# Polyketide cyclase (Pseudomonadota) minibinder: variant notes

Target, polyketide cyclase: MTEYRLLTIWRIEAPLEAVYAAIHDSPRWPDWWPGVQKVELVSTGDADGVNSVLRYFLHGRLPYRMAFEVRATRIEKCVAIEGSVQGDLAGIGRWRFSRQGEVSIVEYEWHVLGTRWWMKLIAPFARPMFIRNHGIVMRQGAEGLARRLGAPLVSQENIDLMAEA

Starting minibinder, the first working design: NRAAYRQLAMAIMEAQSSGNPAEVYEEGFRRAREEGFDSESARRLRSRLEELAEDDPEAREFLDVLDRFEQ

A model of the two together, with the target as the first chain:
Amino acid sequence: MTEYRLLTIWRIEAPLEAVYAAIHDSPRWPDWWPGVQKVELVSTGDADGVNSVLRYFLHGRLPYRMAFEVRATRIEKCVAIEGSVQGDLAGIGRWRFSRQGEVSIVEYEWHVLGTRWWMKLIAPFARPMFIRNHGIVMRQGAEGLARRLGAPLVSQENIDLMAEA
Amino acid sequence: NRAAYRQLAMAIMEAQSSGNPAEVYEEGFRRAREEGFDSESARRLRSRLEELAEDDPEAREFLDVLDRFEQ
């Protein structure tokens, strides 16, 4: 099975606007997010950034680099950033932003499938490895963002939404 | 034989950014063999690949190495 449905939750004691701005400005992710090698603008969208396309190059702990494009489908300042994913992965990525007291809450839903022949071939053995690798990359993001903002990281969670209870 | 399949999975991933994928695959099969990857494992892997892959040149290169292993 090459389908992945993963939920990440970050809790950071920082202003919501600062958290949102850092995540929205994805070409700058490599400055603070070790798992992100590069983010390139492929095409601009409308005035609000919807339908913009950016190409992401990721590198986790596995000896494989991940590359895909995301077309923005929703951008609401300090509320949501959503996009459709194509490339090595296909599916959707969905950021949600909220706050509770002094804590900004970031939720990231990642629902994708692997598109490459080798991903399908090794999936029976490699699914746990890919899920763990995703969690490492997302933890690096939480820690990196907290450092960039000079703010405490309250918590970081990664949940496999397809795991049986 | 989970260790053998892990070795092979790592090699396959590494090969995706290699200038010489065949050499990476060969080393991967060698390590997998040391962990118990045998001819029956190779036949099962080949059957799986034939169900999944079309005429992908990269998949063909992997198949060529797998064929040599089965001999």
């Amino acid at each position: 099975m090459t389908e992945y449905r993963l939920l990440t939750i970050w809790r950071i004691e920082a202003p919501l606007e600062a958290v949102y701005a850092a995540i929205h400005d994805s070409p700058r992710w490599p400055d603070w997010w070790p798992g992100v090698q590069k983010v390139e603008l492929v095409s601009t969208g409308d005035a609000d950034g919807v339908n913009s396309v950016l190409r992401y190059f990721l590198h986790g702990r596995l000896p494989y680099r991940m590359a895909f494009e995301v077309r923005a489908t929703r951008i609401e300042k300090c509320v949501a950033i959503e996009g459709s994913v194509q490339g090595d992965l296909a599916g959707i990525g969905r950021w949600r932003f909220s706050r509770q007291g002094e804590v900004s809450i970031v939720e990231y839903e990642w629902h994708v499938l692997g598109t490459r022949w080798w991903m399908k071939l090794i999936a029976p053995f490699a699914r746990p490895m890919f899920i763990r690798n995703h969690g490492i990359v997302m933890r690096q993001g939480a820690e990196g963002l907290a450092r960039r903002l000079g703010a405490p990281l309250v918590s970081q969670e990664n949940i496999d939404l397809m795991a049986e209870a | 034989n989970r260790a053998a399949y892990r070795q092979l999975a790592m090699a396959i991933m590494e090969a995706q950014s290699s200038g010489n994928p065949a050499e990476v695959y060969e080393e991967g099969f060698r390590r997998a063999r040391e962990e118990g990857f045998d001819s029956e494992s190779a036949r099962r892997l080949r059957s799986r690949l034939e169900e999944l892959a079309e005429d992908d040149p990269e998949a063909r290169e992997f198949l060529d190495v797998l064929d040599r292993f089965e001999q």

The structures here are modelled, and every effect on binding comes from a computed interface score rather than from an experiment.

1. The first variant carried R6L/Q16N, two swaps on the binder's helix 1. It was far inferior by the score, so the starting design remained the working design. Arg6 had rested on the target's Met129, and Leu6 still did. Gln16 had touched the target's Tyr64 and Trp118 and hydrogen-bonded to Trp118. Asn16 kept contact with Trp118 but lost Tyr64, and its hydrogen bond went to the backbone of Arg65 instead. Asparagine is shorter than glutamine, which may be why it could not cover both aromatic residues, though the R6L swap was never tested apart from it.

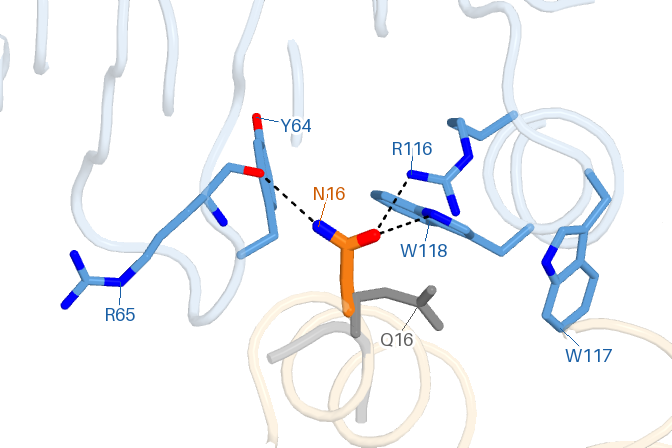
Close-up of Q16N, with the old side chain in gray, the new one in orange and the target's Tyr64, Arg65, Arg116, Trp117 and Trp118 in blue. These views use one predicted model apiece and draw its polar contacts as dashes; the text counts only contacts that most of the models share.

2. Next came I12N/E14S, again on helix 1 of the binder. This variant was predicted to weaken binding severely, and the working design was unchanged. Ile12 had sat against the target's Trp118 and Ile122, and Glu14 against Pro63. In the variant neither new residue held any lasting contact, and the whole binder was modelled in a different pose. Ile12 faced a greasy patch, so a polar asparagine there probably removed part of what anchored the helix. The pair does not show how much E14S added.

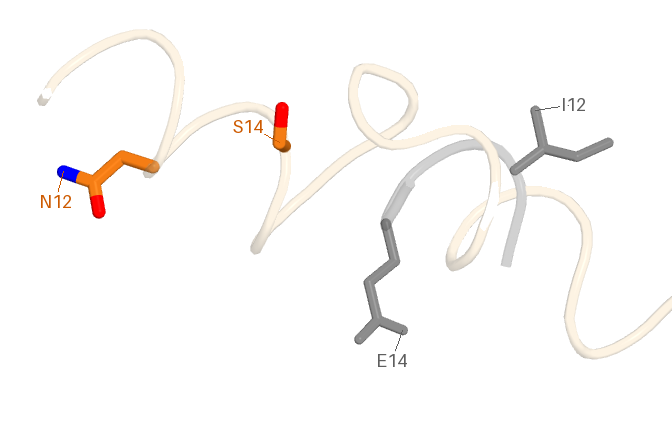
Close-up of I12N and E14S, with the old binder laid onto the new pose and no target residue close enough to be drawn.

3. S17Q/E70M paired a helix 1 swap with one near the far end of helix 4. The variant was superior by the score and became the working design. Ser17 had only grazed the target's Pro63. Gln17 lay against Tyr64 and Arg65, and its side chain hydrogen-bonded to the backbone of Arg65. Residue 70 had no steady contact with the target as either Glu or Met. Glutamine's longer polar side chain plausibly accounts for the new reach, but the two swaps were not separated. One contact was given up: Gln16 no longer hydrogen-bonded to Trp118.

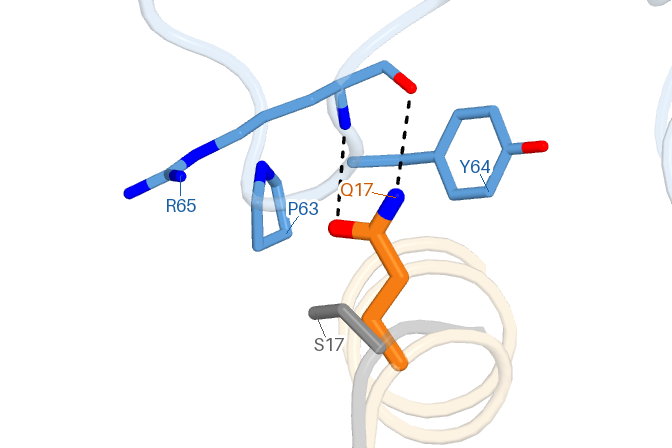
Close-up of S17Q, with the target's Pro63, Tyr64 and Arg65.

4. Two helix 1 positions changed in R6F/M13Y. By the score this variant was inferior by a wide margin, and it was dropped. Met13 had been the busiest residue on the binder, touching the target's Leu62, Pro63, Tyr64, Trp118 and Phe130. Tyr13 kept only Trp118. Phe6 lost even the light contact Arg6 had made with Met129. The pose shifted, and binder residues Ala9, Glu14 and Gln16 each lost a contact as well. The rigid ring of tyrosine probably could not follow the surface as flexible methionine did, although R6F may have contributed.

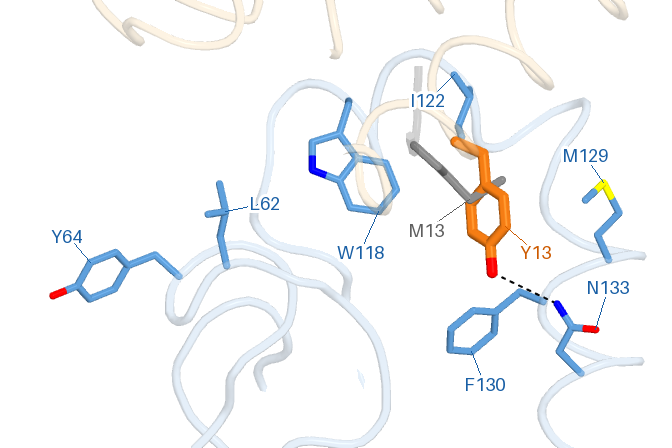
Close-up of M13Y, with the target's Leu62, Tyr64, Trp118, Ile122, Met129, Phe130 and Asn133.

5. L49A/E58D shortened one side chain on helix 3 and another on helix 4. The variant was predicted to strengthen binding, and it took over as the working design. Leu49 had touched the target's Trp117 and Leu121, while Ala49 kept only Leu121. Glu58 had rested on Trp117, and Asp58 merely brushed it. Arg48 of the binder also let go of Pro124. The contacts alone do not explain the gain, since the list grew shorter. Relief of crowding around Trp117 is one possibility, and the credit belongs to the pair.

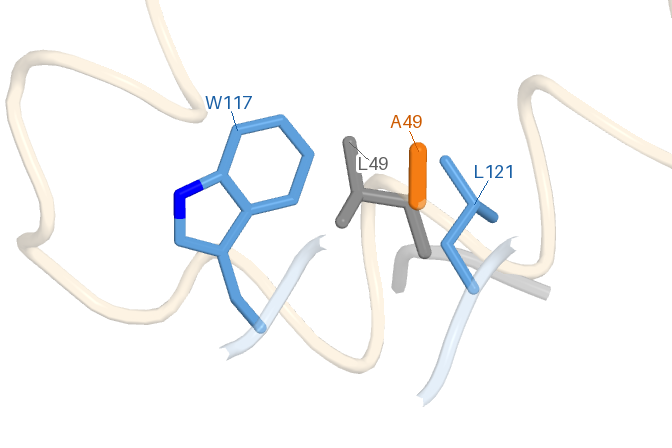
Close-up of L49A, with the target's Trp117 and Leu121.

6. This variant, L8K/A59D, placed a charge on helix 1 and another on helix 4. It was far inferior by the score, and the working design stayed in place. Leu8 had lightly touched the target's Phe125, and Ala59 had lain against Trp117. With the swaps, the model gave no dependable placement for the binder, so no new contacts can be read. Both positions faced aromatic residues, where a charged group is likely to be poorly accommodated. Which of the two did more harm is unknown.

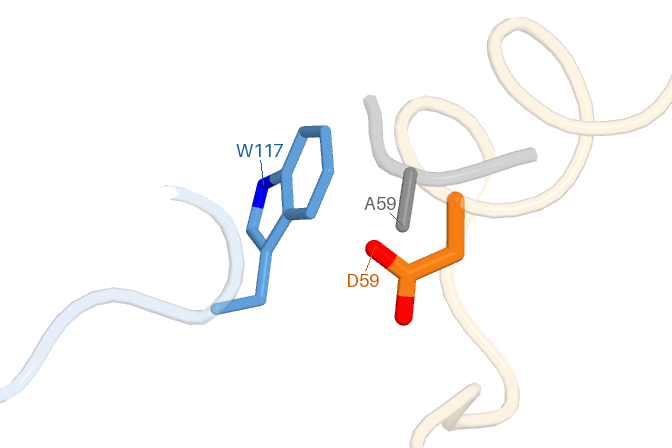
Close-up of A59D, with the variant laid onto the earlier design's pose and the target's Trp117 drawn.

7. A9L/D58M enlarged a side chain on helix 1 and replaced an acid on helix 4. It was predicted to weaken binding, so the working design was kept. Ala9 had touched the target's Phe125 and Met129. Leu9 held both and added Ile122 and Ala126, while Met58 brushed Trp117 just as Asp58 had. The one recorded loss was Met13's contact with Tyr64. More contact did not bring a better score, perhaps because the larger residue was a tighter fit, but the contacts do not settle it.

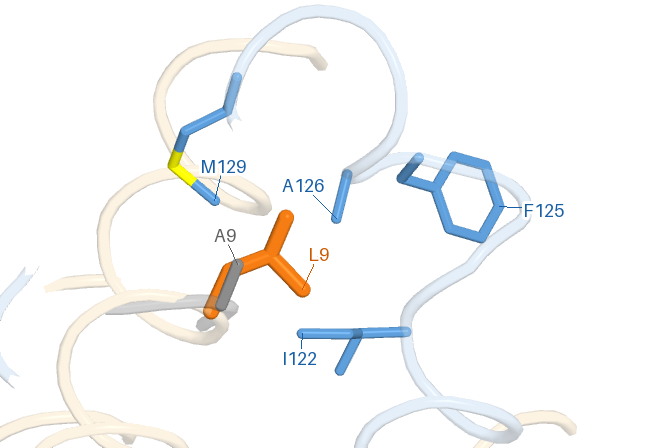
Close-up of A9L, with the target's Ile122, Phe125, Ala126 and Met129.

8. In Q16L/D56Y, a helix 1 residue and one in the loop before helix 4 both became less polar. Binding was predicted to weaken greatly, and the variant was not carried forward. Leu16 kept the contacts Gln16 had made with the target's Tyr64 and Trp118. Tyr56 gained Trp117 and Lys120, where Asp56 had barely reached Trp117. Elsewhere on helix 1, Ala9 lost Phe125, Ile12 lost Ile122, and Gln17 lost its hydrogen bond to the backbone of Arg65. Those losses may outweigh the gains, though they cannot be assigned to either swap.

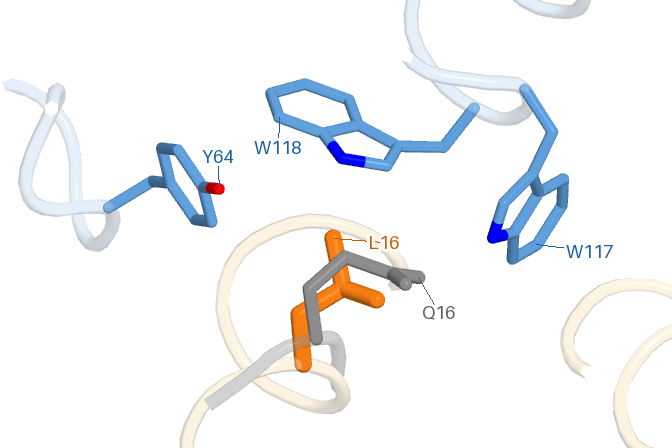
Close-up of Q16L, with the target's Tyr64, Trp117 and Trp118.

9. Y5W/D58G changed an aromatic residue on helix 1 and removed the side chain at position 58 on helix 4. The score was about level with that of the working design, which therefore stayed. Trp5 rested on the target's Phe125 as Tyr5 had, and Gly58 still only brushed Trp117. Binder residues Ala9 and Met13 each picked up Ile122. Exchanging one aromatic residue for another probably preserved the character of the contact with Phe125.

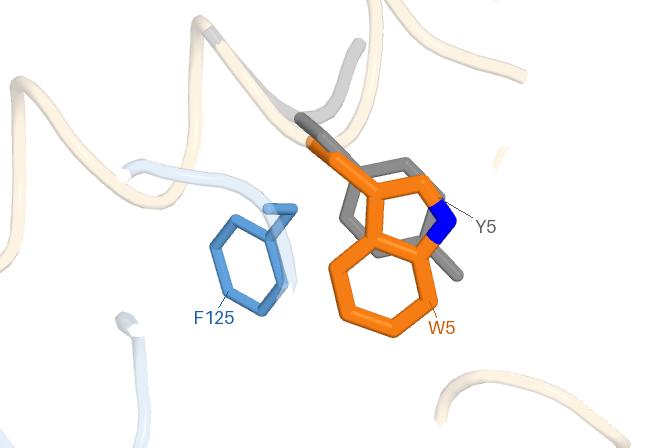
Close-up of Y5W, with the target's Phe125.

10. Another pair, M13W/L52I, altered helix 1 and helix 3. The variant was inferior by the score, and by a large margin, so nothing was carried forward. Trp13 kept the target's Tyr64, Trp118 and Phe130 and gained Ile122 and Met129, but lost Leu62 and Pro63. Ile52 held Lys120 and Leu121 and added Trp117. Asp58 even formed a salt bridge with Arg116. As with Tyr at position 13, a bulky ring may have suited this site less well than methionine, but here too a second swap was present.

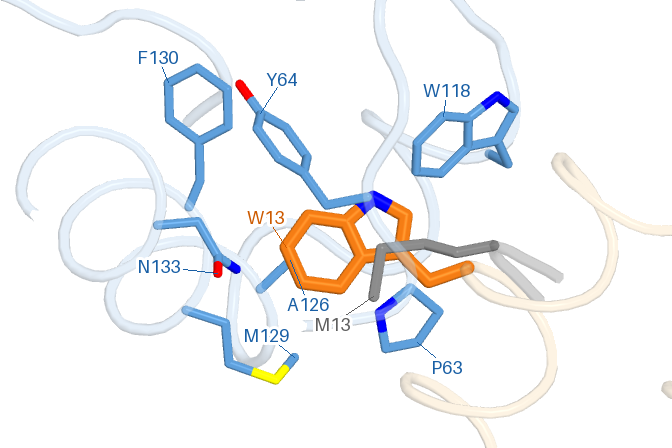
Close-up of M13W, with the target's Pro63, Tyr64, Trp118, Ala126, Met129, Phe130 and Asn133.

11. Helix 1 took both swaps in A9V/Q17F. The variant was predicted to bind far more weakly, and the working design held. Val9 kept the target's Met129 and gained Ile122 but lost Phe125. Phe17 lay against Tyr64 and Arg65, yet the hydrogen bond to the backbone of Arg65 was gone, because a phenylalanine side chain cannot form one. That loss may have mattered, alongside the contacts that Glu14 and Gln16 gave up with Pro63 and Tyr64.

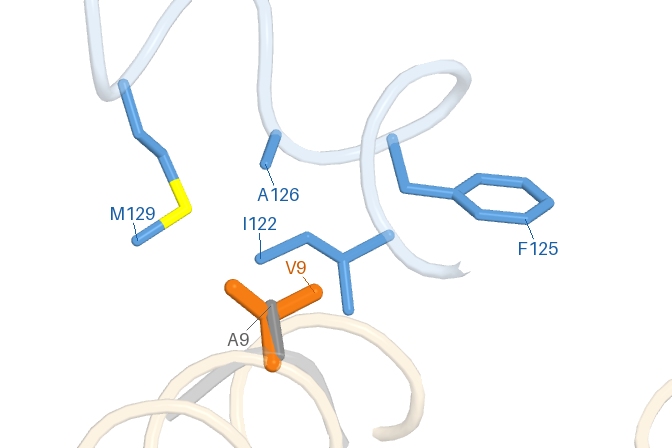
Close-up of A9V, with the target's Ile122, Phe125, Ala126 and Met129.

12. I12F/E14R returned to two helix 1 positions seen earlier. It was inferior by the score, and the working design stayed. Phe12 kept the target's Trp118 and Ile122 and added Trp117 and Leu121. Arg14 remained against Pro63, as Glu14 had been. Gln16 gained a hydrogen bond to Trp118, while Gln17 lost the one to the backbone of Arg65. The larger Phe12 may have fitted less comfortably, but the contacts do not prove it.

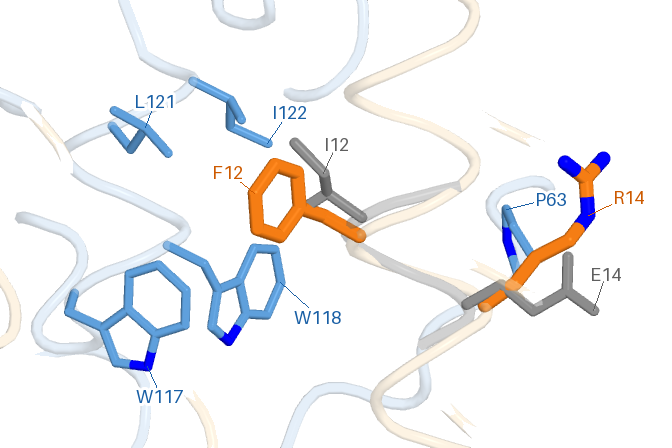
Close-up of I12F and E14R, with the target's Pro63, Trp117, Trp118, Leu121 and Ile122.

13. I12V/F62T trimmed one residue on helix 1 and one on helix 4. Predicted binding was weaker, and the variant was set aside. Val12 still met the target's Trp118 and Ile122. Thr62 kept Trp117 but lost Leu121, which Phe62 had also touched. Threonine is smaller and lacks an aromatic ring, so it probably covered this greasy corner less well. New contacts from Ala9 to Ile122 and from Leu45 to Phe125 did not make up the difference.

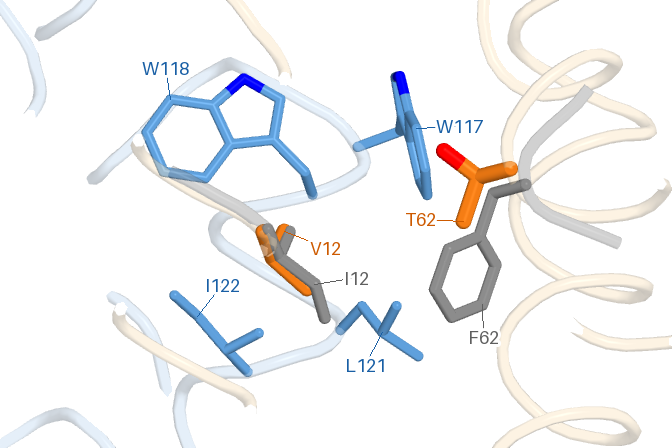
Close-up of I12V and F62T, with the target's Trp117, Trp118, Leu121 and Ile122.

14. E14R/F62Y combined a charge reversal on helix 1 with a milder swap on helix 4. This variant too was inferior by the score, leaving the working design as it was. Arg14 stayed on the target's Pro63, and Tyr62 kept both Trp117 and Leu121. Gln17 again lost its hydrogen bond to the backbone of Arg65, while Gln16 gained one to Trp118. Tyrosine's added hydroxyl may sit poorly beside such greasy neighbors, but E14R could equally be responsible.

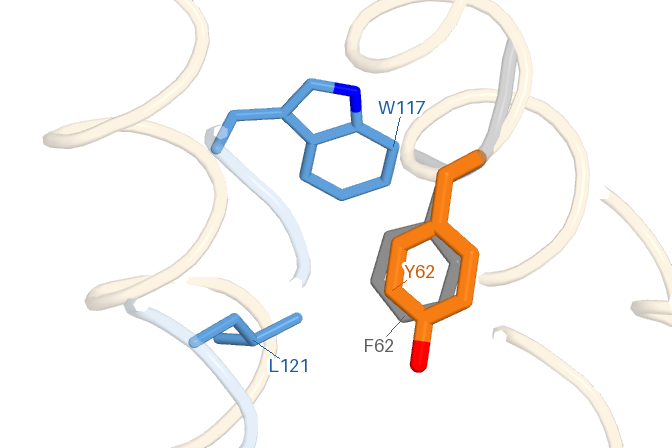
Close-up of F62Y, with the target's Trp117 and Leu121.

15. L52R/A59F put a charge on helix 3 and a large ring on helix 4. The variant was predicted to weaken binding drastically and was rejected. Leu52 had touched the target's Lys120 and Leu121; Arg52 kept only Lys120. Phe59 rested on Trp117, as Ala59 had. Arg48 gained hydrogen bonds to the backbones of Lys120 and Leu121, but Ala49 lost Leu121. Arginine and lysine are both positively charged, so repulsion at position 52 is a likely part of the cost.

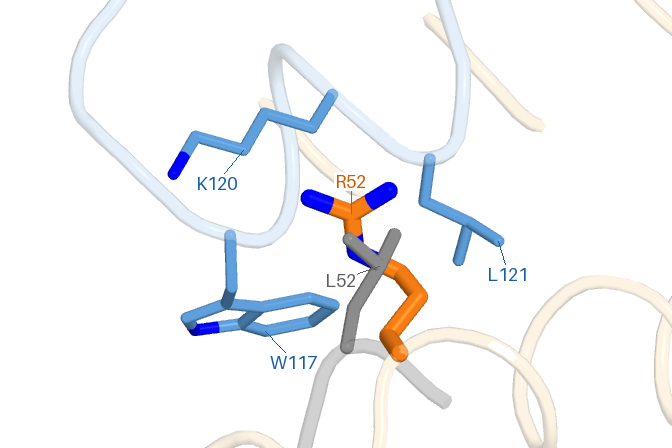
Close-up of L52R, with the target's Trp117, Lys120 and Leu121.

16. With Y25F/L45M, the swaps fell on helix 2 and helix 3. The variant was inferior by the score, and the working design was retained. Tyr25 had barely reached the target's Trp117, and Phe25 did not reach it steadily. Met45 kept Leu121 and added Phe125, and Gln16 gained a hydrogen bond to Trp118. The contacts give no clear reason for the decline.

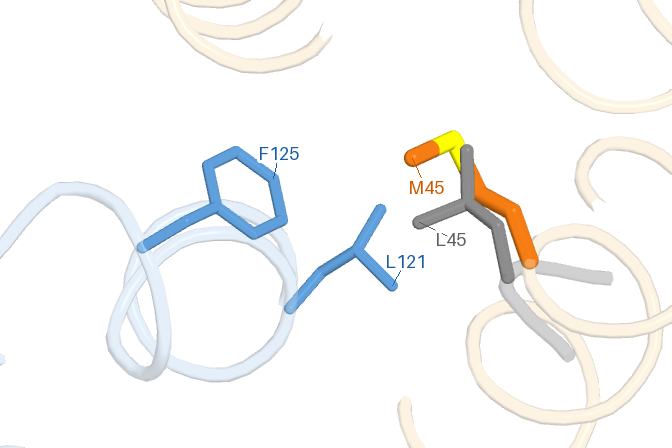
Close-up of L45M, with the target's Leu121 and Phe125.

17. E14Y/D58A replaced an acid on helix 1 and another on helix 4. Predicted binding was practically unchanged, so the working design was not replaced. Tyr14 stayed against the target's Pro63, and Ala58 brushed Trp117 as Asp58 had. Met13 exchanged Tyr64 for Ile122. Neither acid made a hydrogen bond or salt bridge to the target in the working design, which may be why losing both cost little.

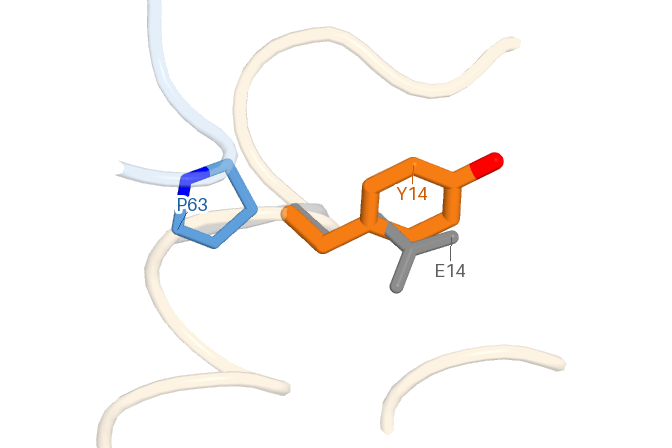
Close-up of E14Y, with the target's Pro63.

The best design overall was the variant from paragraph 5, which carries S17Q, E70M, L49A and E58D. It was far superior to the starting design by the score.

Final design: NRAAYRQLAMAIMEAQQSGNPAEVYEEGFRRAREEGFDSESARRLRSRAEELAEDDPDAREFLDVLDRFMQ

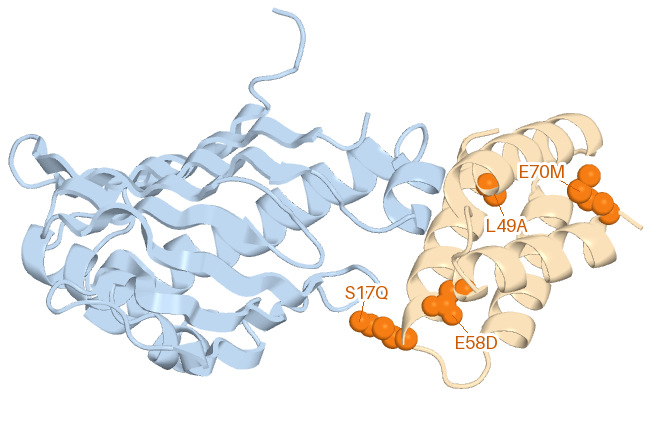
The whole final complex, with the target in pale blue, the binder in pale orange and the side chains that differ from the start as orange spheres.

What this target wants from a binder

Every variant paired two swaps, so these lessons are what the predictions favor, not isolated effects. The target offers a largely greasy, aromatic surface, and helix 1 carries most of the interface. Position 13 favors a flexible methionine; both aromatic replacements came in much weaker variants. Position 12 favors isoleucine, with polar, larger and smaller replacements all in losing pairs. Position 9 favors small alanine, and position 5 accepts either Tyr or Trp against Phe125. Gln16 is best left alone, and Gln17 is favored for its side-chain hydrogen bond to the backbone of Arg65.

On helices 3 and 4, the predictions favor leucine at 45 and 52, alanine at 49 and 59, and phenylalanine at 62, all near Leu121 or Trp117. Positions 14 and 58 look more tolerant, though Arg14 appeared only in weaker variants. The main things to avoid are charges facing the aromatic residues, a positive charge beside Lys120, and extra bulk added merely to gain contacts, since several variants touched more of the target and still scored worse.